# Fitting a three-helix minibinder to mannose-6-phosphate isomerase

The target is mannose-6-phosphate isomerase, an enzyme that interconverts mannose-6-phosphate and fructose-6-phosphate; the chain used here may be one domain of it. Everything below, structures and outcomes alike, is computed by a model scoring the interface, not measured at a bench.

Target sequence: MFDKVNLAQAFASFDDPWNPRIAGDINDFQVKLVKLAGKFDWHHHMQEDELFLVIAGRMKMAFRDRDVIVEPGEFIIVPHGTEHCPEALDGECQVLLLEPNSTRNTGNIETEKTRKTLERLD

Starting design, 76 residues: GAAAAASGPDAAENLRNSRAIAEQYREMLDRMGNPSLEQIESKMELVRNNDMFSEQLRADVMEVLEERYELVKRQQ

Co-folded model of the target and the binder:
Amino acid sequence: MFDKVNLAQAFASFDDPWNPRIAGDINDFQVKLVKLAGKFDWHHHMQEDELFLVIAGRMKMAFRDRDVIVEPGEFIIVPHGTEHCPEALDGECQVLLLEPNSTRNTGNIETEKTRKTLERLD
Amino acid sequence: GAAAAASGPDAAENLRNSRAIAEQYREMLDRMGNPSLEQIESKMELVRNNDMFSEQLRADVMEVLEERYELVKRQQ
Repeated sequence: MFDKVNLAQAFASFDDPWNPRIAGDINDFQVKLVKLAGKFDWHHHMQEDELFLVIAGRMKMAFRDRDVIVEPGEFIIVPHGTEHCPEALDGECQVLLLEPNSTRNTGNIETEKTRKTLERLD
Repeated sequence: GAAAAASGPDAAENLRNSRAIAEQYREMLDRMGNPSLEQIESKMELVRNNDMFSEQLRADVMEVLEERYELVKRQQ
């Protein structure tokens, strides 16, 4: 049996920043929910494209040549190999991520674990 | 997925961002009031398994969590 996910309830169930929860799987992709606060590291993913869909708040996605403001109801897809730095602009920004699951998550040579288990939503 | 570390020119900015994220974890713990050892342990396990974090960011956040764990443990 499968059921819907209420995003407001799901985001209310955790409080730690930059620590995604797995909301579900679709084929070899995972739907993750993450709370952004402040500014993250500049980074890129070697093999994964990532979709960032803003649910609440505002996100600035910085790239080397431009910045993109993403507001609720909008998304941006960051292609693999693209350096980026996400930032929450007005306190907490709630973001739904769609990206390939753990077998494709290791890109940096310094990150040798091929699988880490994020907490799943109930 | 696991994030690749930024190129060398961003190292100082990333270090500042990493320290700020660790402070956000401290602020979260403060808002929890008097978190139990079990609650702190749960947060530590989540951080250990968080594939978004670089090694530096993970270390900075774990230091905050471990410090609070030891503080609460002494109050027991």

The starting binder has a loop and three helices. Its N-terminal loop runs beside target residues H43 and H44. Helix 1 crosses the target's loops: binder E13 pairs with K39, N14 and N17 reach the backbone of W42 and F40, I21 rests on W18 and F40, and Y25 sits at D16 and P17. Helix 2 brings K43 to the acids D15 and D16, and L46 to E119. The loop after it places M52 and F53 on W18.

## The first loop and the faces of helices 1 and 2

The first mutant combines I21→L, Q24→E and L46→F. In the starting design, I21 touches target W18 and F40, Q24 hydrogen-bonds to the backbone of A37, and L46 lies against E119. Against the running best, the triple variant is predicted to lose on affinity by a wide margin, so the starting design stays. The model finds no placement it trusts, leaving no new contacts to read. One plausible factor is the negative charge at 24, but the three substitutions can't be separated.

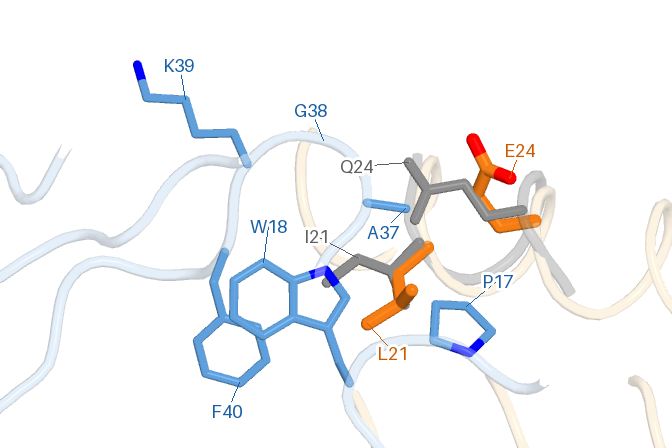
I21→L and Q24→E near target residues P17, W18, A37, G38, K39 and F40, with old side chains gray, new ones orange and the target blue. Here and below, any dashes link polar atoms that lie close in one sampled model; the discussion ignores those that don't recur across predictions.

Next come A4→H, V47→E and R48→H. A4 shares a backbone hydrogen bond with target H44, V47 only grazes N19, and the backbone of R48 bonds to K116. Under this variant, interaction with the target is predicted to be strongly disfavoured, and nothing is carried forward. H4 keeps its bond and adds M46, and E47 bonds to N19 but lands near D16, another acid. The binder shifts, losing K43's salt bridge with D15 and N50's bond to N19. Repulsion between E47 and D16 may contribute.

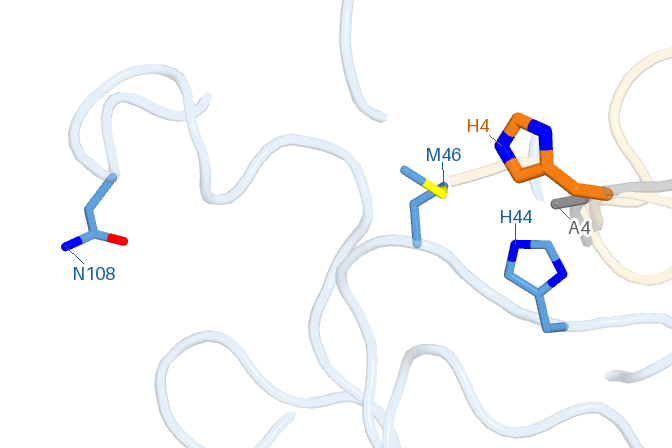
A4→H in the binder's first loop, near target residues H44, M46 and N108.

Another mutant carries N14→M, Q24→L and K43→N. N14 and Q24 both bond to target backbone, at W42 and A37, while K43 forms salt bridges with D15 and D16. In silico, the trio should lower affinity for the target, and by a lot; the working design is unchanged. No reliable placement emerges. All three substitutions remove a polar or charged group that had a partner, which probably hurts, though the share of each is unknown.

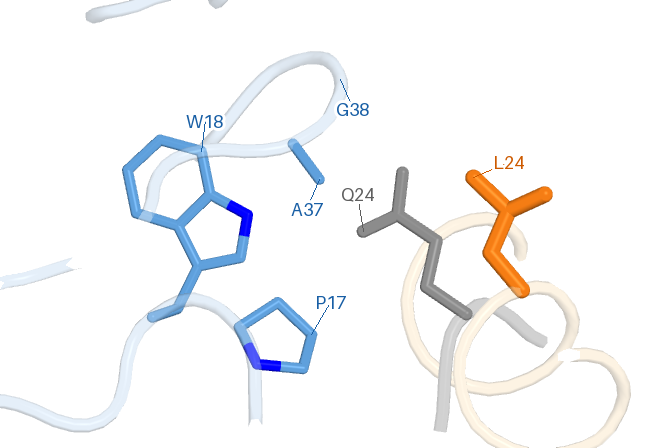
Q24→L laid onto the earlier design's pose, near target residues P17, W18, A37 and G38.

## The end of helix 2 and the A37 contact

N49→R is a single substitution at the end of helix 2, where N49 makes only glancing contact with target K116, T117 and L118. Against the running best, the N49→R variant is predicted to tie on affinity, and it isn't adopted. Yet R49 gains hydrogen bonds with T117 and a salt bridge with E119. Opposite charges suit each other here, but the prediction shows no net benefit, and the contacts don't say why.

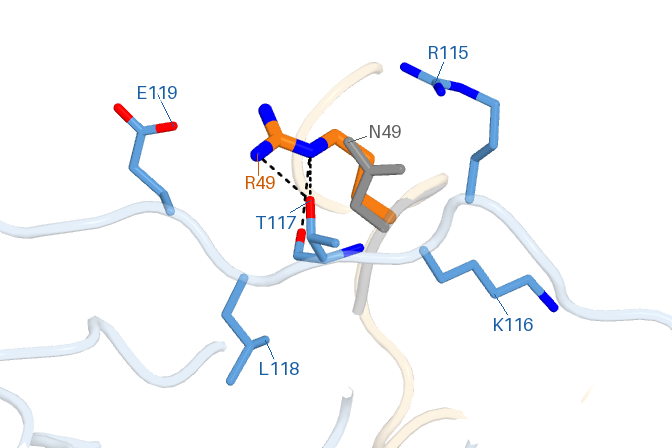
N49→R near target residues R115, K116, T117, L118 and E119.

Q24→H returns to helix 1, alone this time. Q24 rests on target A37 and hydrogen-bonds to its backbone. Under the Q24→H variant, interaction with the target is predicted to be favoured, a plain improvement, and H24 joins the working design. Histidine still lies against A37 but gives up the hydrogen bond, while the backbone of L46 gains one to N19. The contacts alone don't clearly explain the gain.

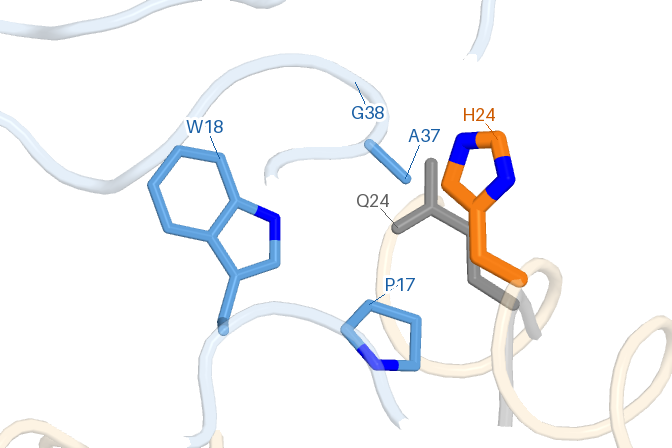
Q24→H near target residues P17, W18, A37 and G38.

N49→R is now repeated on the design carrying H24. N49 still does little more than brush T117. In silico, N49→R should leave affinity for the target about the same, so N49 stays for now. The arginine again bonds to T117 and pairs with E119, and binder R58 also comes to rest on K116. As before, visible new contacts don't translate into a predicted gain.

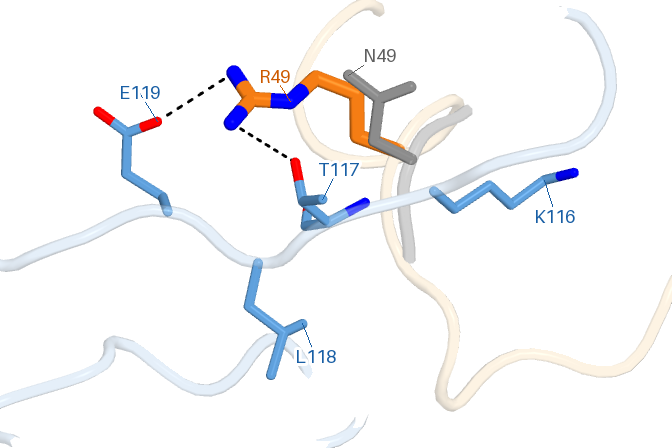
N49→R on the design carrying H24, near target residues K116, T117, L118 and E119.

## Helix 1 along D16, P17 and F40

Y25→L changes one residue in helix 1. Y25 lies against target D16 and P17, and its side chain hydrogen-bonds to the backbone of P17. Against the running best, the Y25→L variant is predicted to lose on affinity by a wide margin, and Y25 stays. The model offers no dependable placement. Leucine is greasy but has neither a ring nor a hydroxyl, so losing the polar contact is a likely part of the cost.

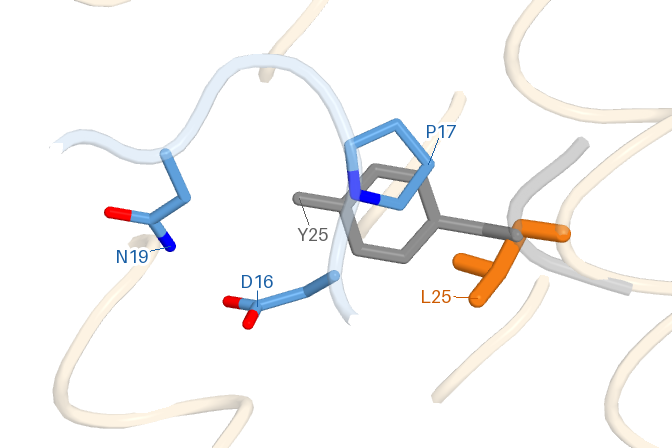
Y25→L laid onto the earlier design's pose, near target residues D16, P17 and N19.

The next mutant joins A2→R, L46→F and F53→L. A2 has no steady partner, L46 touches target E119 and bonds through its backbone to N19, and F53 rests on W18. Under this variant, interaction with the target is predicted to be strongly disfavoured; all three are dropped. R2 only skims H44 and M46. F46 reaches R21 and E119 but loses the N19 bond, and L53 holds W18 loosely. Swapping an aromatic for a smaller side chain beside W18 may weaken that patch, though the blame is shared.

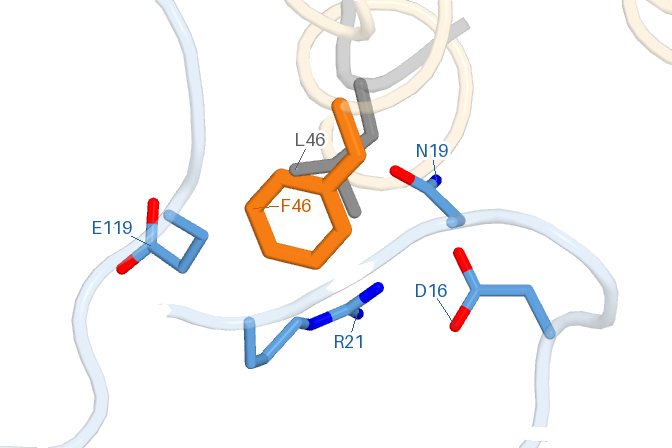
L46→F near target residues D16, N19, R21 and E119.

N17→M is another single substitution. N17 sits on target K39 and hydrogen-bonds to the backbone of F40. In silico, N17→M should lower affinity for the target substantially, so N17 remains. There is no trustworthy placement to inspect. Methionine is longer and can't replace asparagine's hydrogen bond, which probably accounts for at least some of the loss.

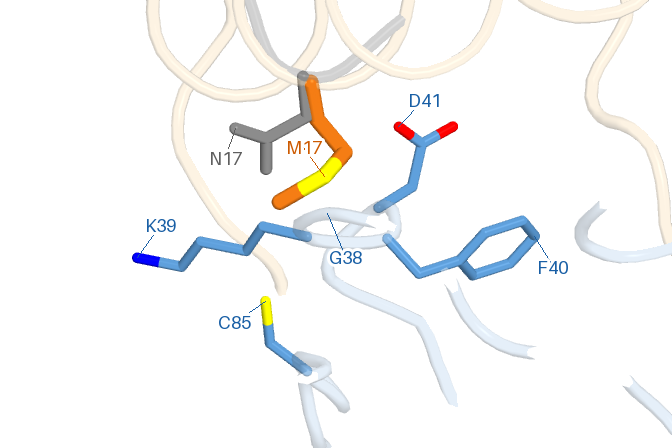
N17→M laid onto the earlier design's pose, near target residues G38, K39, F40, D41 and C85.

A4→E, E13→Q and I21→E are tested together. A4 touches target M46 and pairs by backbone with H44, E13 holds K39 by a salt bridge and W42 by a hydrogen bond, and I21 covers W18 and F40. Against the running best, this variant is predicted to lose on affinity by a wide margin, and the working design stands. The placement is again unreliable. E21 would put a charge against two aromatic residues, and Q13 lacks the charge to pair with K39; either could matter.

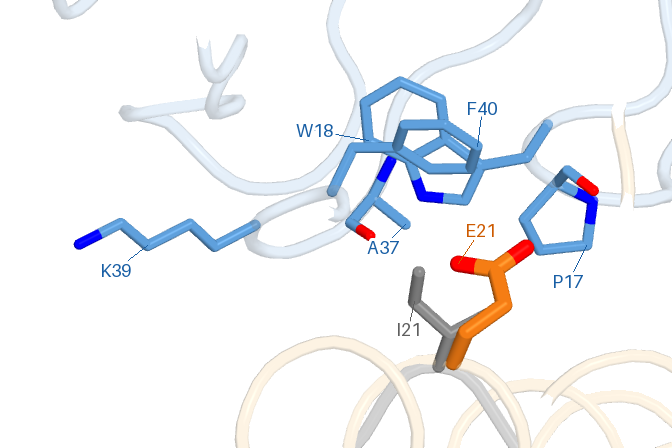
I21→E laid onto the earlier design's pose, near target residues P17, W18, A37, K39 and F40.

## E13, L46 and their surroundings

E13→I, Y25→N and L46→F come next. They replace the acid facing target K39 and W42, the tyrosine at D16 and P17, and the leucine by N19 and E119. Under this variant, interaction with the target is predicted to be strongly disfavoured, and none is kept. No firm placement results. Isoleucine can't form a salt bridge and asparagine has no aromatic ring, so two established contacts are probably compromised at once.

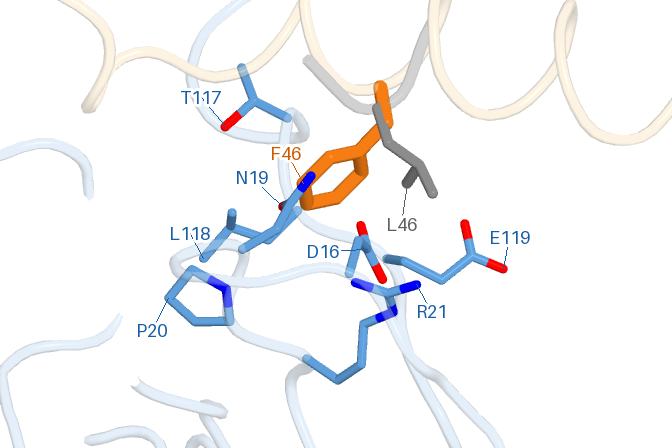
L46→F laid onto the earlier design's pose, near target residues D16, N19, P20, R21, T117, L118 and E119.

E13→V tests position 13 alone. E13 forms the salt bridge with target K39 and a hydrogen bond to W42. In silico, E13→V should lower affinity for the target by a large amount, and E13 stays. The model can't place this mutant with confidence. Valine has no charge for K39 and no polar group for W42, the likeliest reason for the drop.

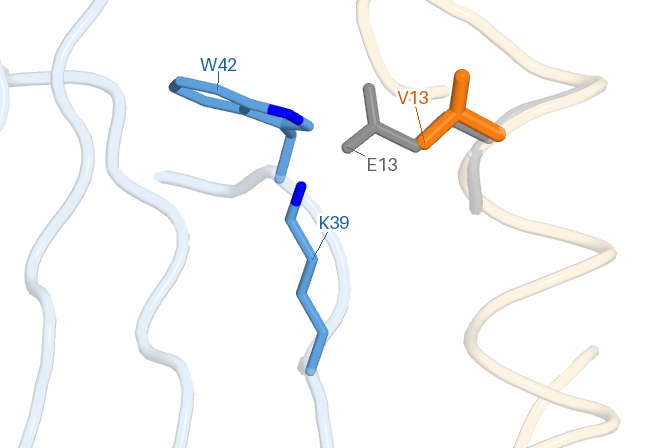
E13→V laid onto the earlier design's pose, near target residues K39 and W42.

A further mutant combines A2→R, E13→M and L46→V. A2 is without a steady partner, while E13 and L46 hold the contacts just described. Against the running best, it is predicted to lose on affinity by a wide margin, leaving the working design as it was. No clear placement appears. Methionine, like valine, can't pair with K39, which fits the single-substitution result, but R2 and V46 may add to the loss.

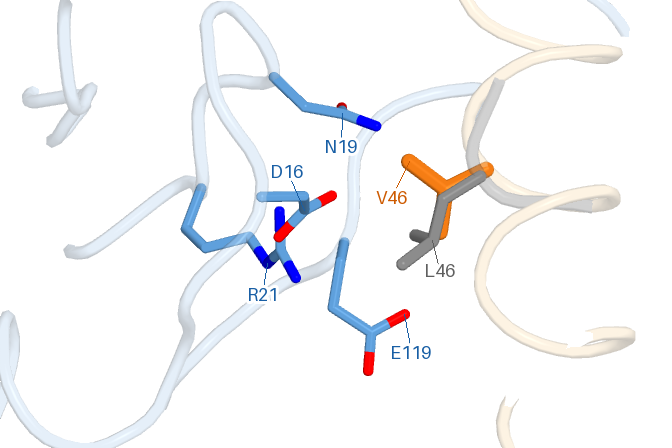
L46→V laid onto the earlier design's pose, near target residues D16, N19, R21 and E119.

## K43, Y25 and the loop before helix 3

K43→E, D51→E and M52→I form the next mutant. K43 has a salt bridge with target D15 and lies near the like-charged R21; D51 has no steady contact; M52 covers W18, P20 and F40. Under this variant, interaction with the target is predicted to be strongly disfavoured, and nothing changes in the working design. The placement is not reliable. E43 would set negative against negative at D15, a probable problem, although the other two substitutions can't be cleared.

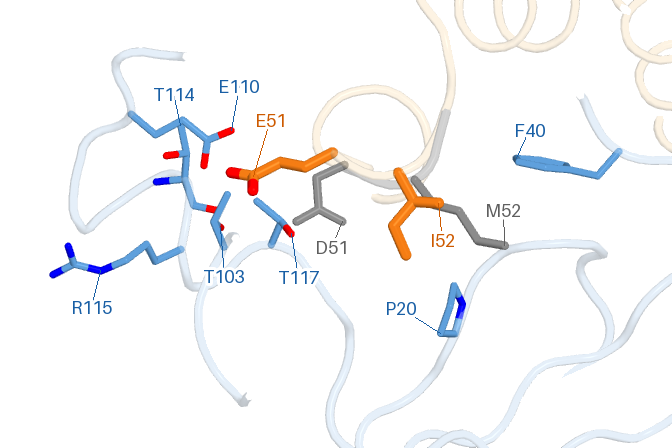
D51→E and M52→I laid onto the earlier design's pose, near target residues P20, F40, T103, E110, T114, R115 and T117.

A5→M, S7→T and Y25→F follow. A5 scarcely meets target W42, S7 meets nothing steadily, and Y25 has its contacts at D16 and P17. In silico, the trio should lower affinity for the target by a large amount, so Y25 is retained. F25 still lies on D16 and P17 but loses the hydrogen bond to P17's backbone. The backbone bonds from A4 to H44 and L46 to N19 go too. The missing hydroxyl is a reasonable suspect, not an isolated cause.

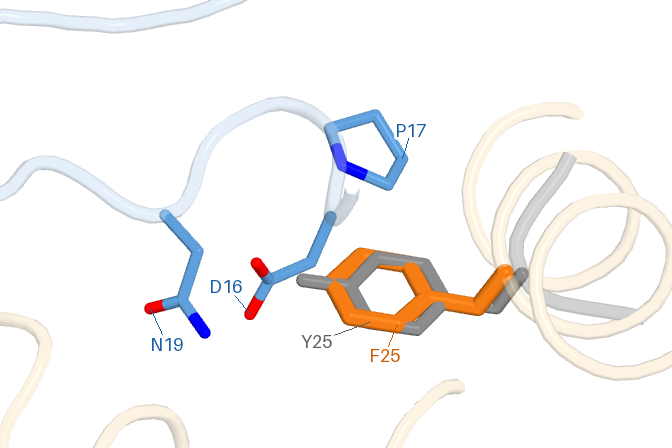
Y25→F near target residues D16, P17 and N19.

## The E119 corner and residues off the interface

A4→V, S42→R and N49→R are combined. A4 touches target M46 and pairs by backbone with H44, S42 has no steady contact, and N49 barely meets T117. Against the running best, this variant is predicted to win on affinity, a plain gain, and all three substitutions are carried forward. V4 keeps the H44 bond but not M46. R42 and R49 both form salt bridges with E119, and R49 also bonds to T117's backbone. Two positive charges around one acid may help. N49→R alone tied on this same background, so the gain needs A4→V, S42→R or the combination.

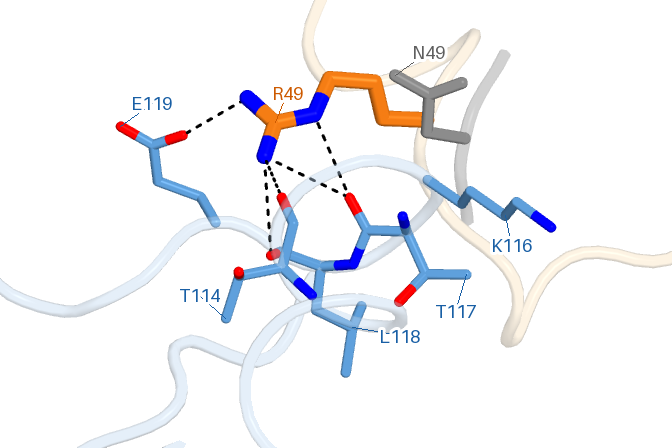
N49→R near target residues T114, K116, T117, L118 and E119.

I21→L, L46→V and N50→E are tried on the updated design. I21 covers target W18 and F40, L46 sits by N19 and E119, and N50 hydrogen-bonds to N19 and to the backbone of W18. Under this variant, interaction with the target is predicted to be strongly disfavoured, and the three are set aside. No confident placement is available. E50 introduces a charge where a neutral side chain had two partners, a possible but unproven cause.

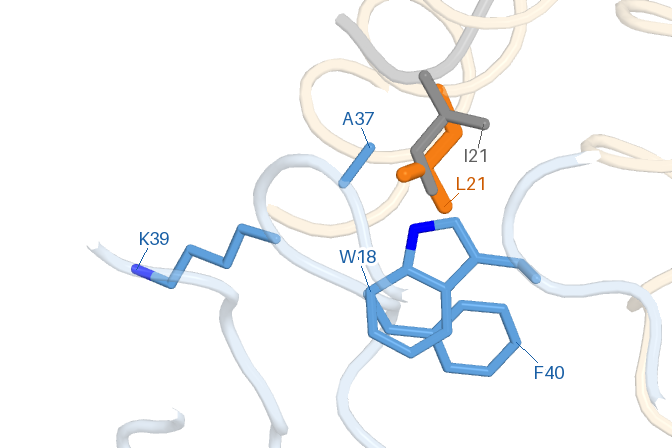
I21→L near target residues W18, A37, K39 and F40.

A20→G, V47→A and E70→R lie largely away from the target: A20 and E70 have no steady contact, and V47 just reaches N19. In silico, the trio should raise affinity for the target, a plain gain, and all three enter the working design. Their own contacts are essentially unchanged, though R49 adds a hydrogen bond to T117. That doesn't establish why the prediction improves, or which substitution matters.

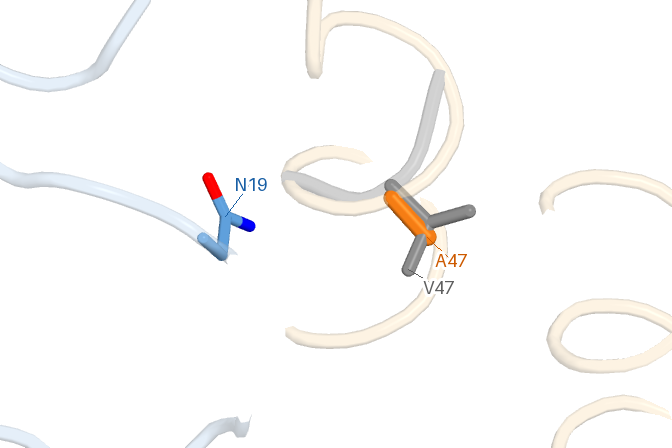
V47→A near target residue N19.

## The finished interface

This working design is the overall best, predicted to bind far better than the start, with a confidently modelled interface. It carries A4→V, A20→G, Q24→H, S42→R, V47→A, N49→R and E70→R.

Final design: GAAVAASGPDAAENLRNSRGIAEHYREMLDRMGNPSLEQIERKMELARRNDMFSEQLRADVMEVLEERYRLVKRQQ

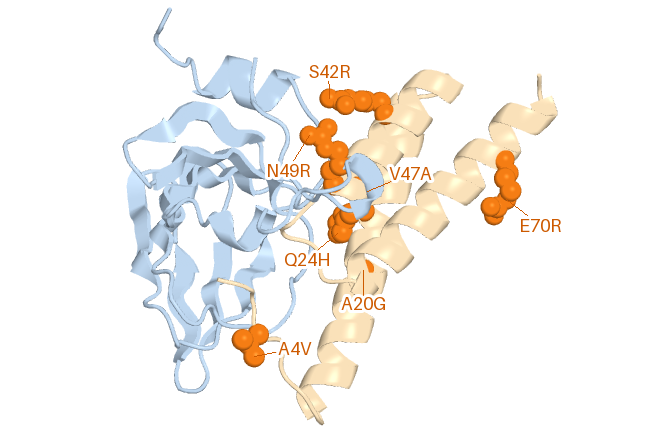
The whole final complex, target pale blue and binder pale orange, with side chains that differ from the start shown as orange spheres.

## What this target wants from a binder

The predictions favor a helix 1 that keeps its polar contacts. Position 13 needs an acid for target K39 and W42: valine alone is costly, and glutamine, isoleucine and methionine fail in combinations. Position 17 favors asparagine, which reaches F40's backbone; methionine alone is costly. Position 25 favors tyrosine, with both a ring and a hydroxyl for D16 and P17. Leucine alone fails there, as do asparagine and phenylalanine in company. At position 24, histidine against A37 is the one helpful single substitution, for reasons the contacts leave open.

Other lessons are softer because the edits came together. Isoleucine at 21 and leucine at 46 are the safer choices, since every group replacing them loses. Keeping lysine at 43 suits the acids D15 and D16, and keeping M52 and F53 preserves the greasy cover over W18. Arginines at 42 and 49 suit E119, but 49 alone brings no predicted gain. Valine at 4 belongs to a winning group, while histidine and glutamate there belong to losing ones.

What to avoid, then, is stripping polar groups from helix 1 where they have partners, or placing negative charge beside D15 and D16. And a new contact is not in itself a better binder: N49→R shows that, and the gain from A20→G, V47→A and E70→R shows that some predicted improvements have no visible explanation at the interface.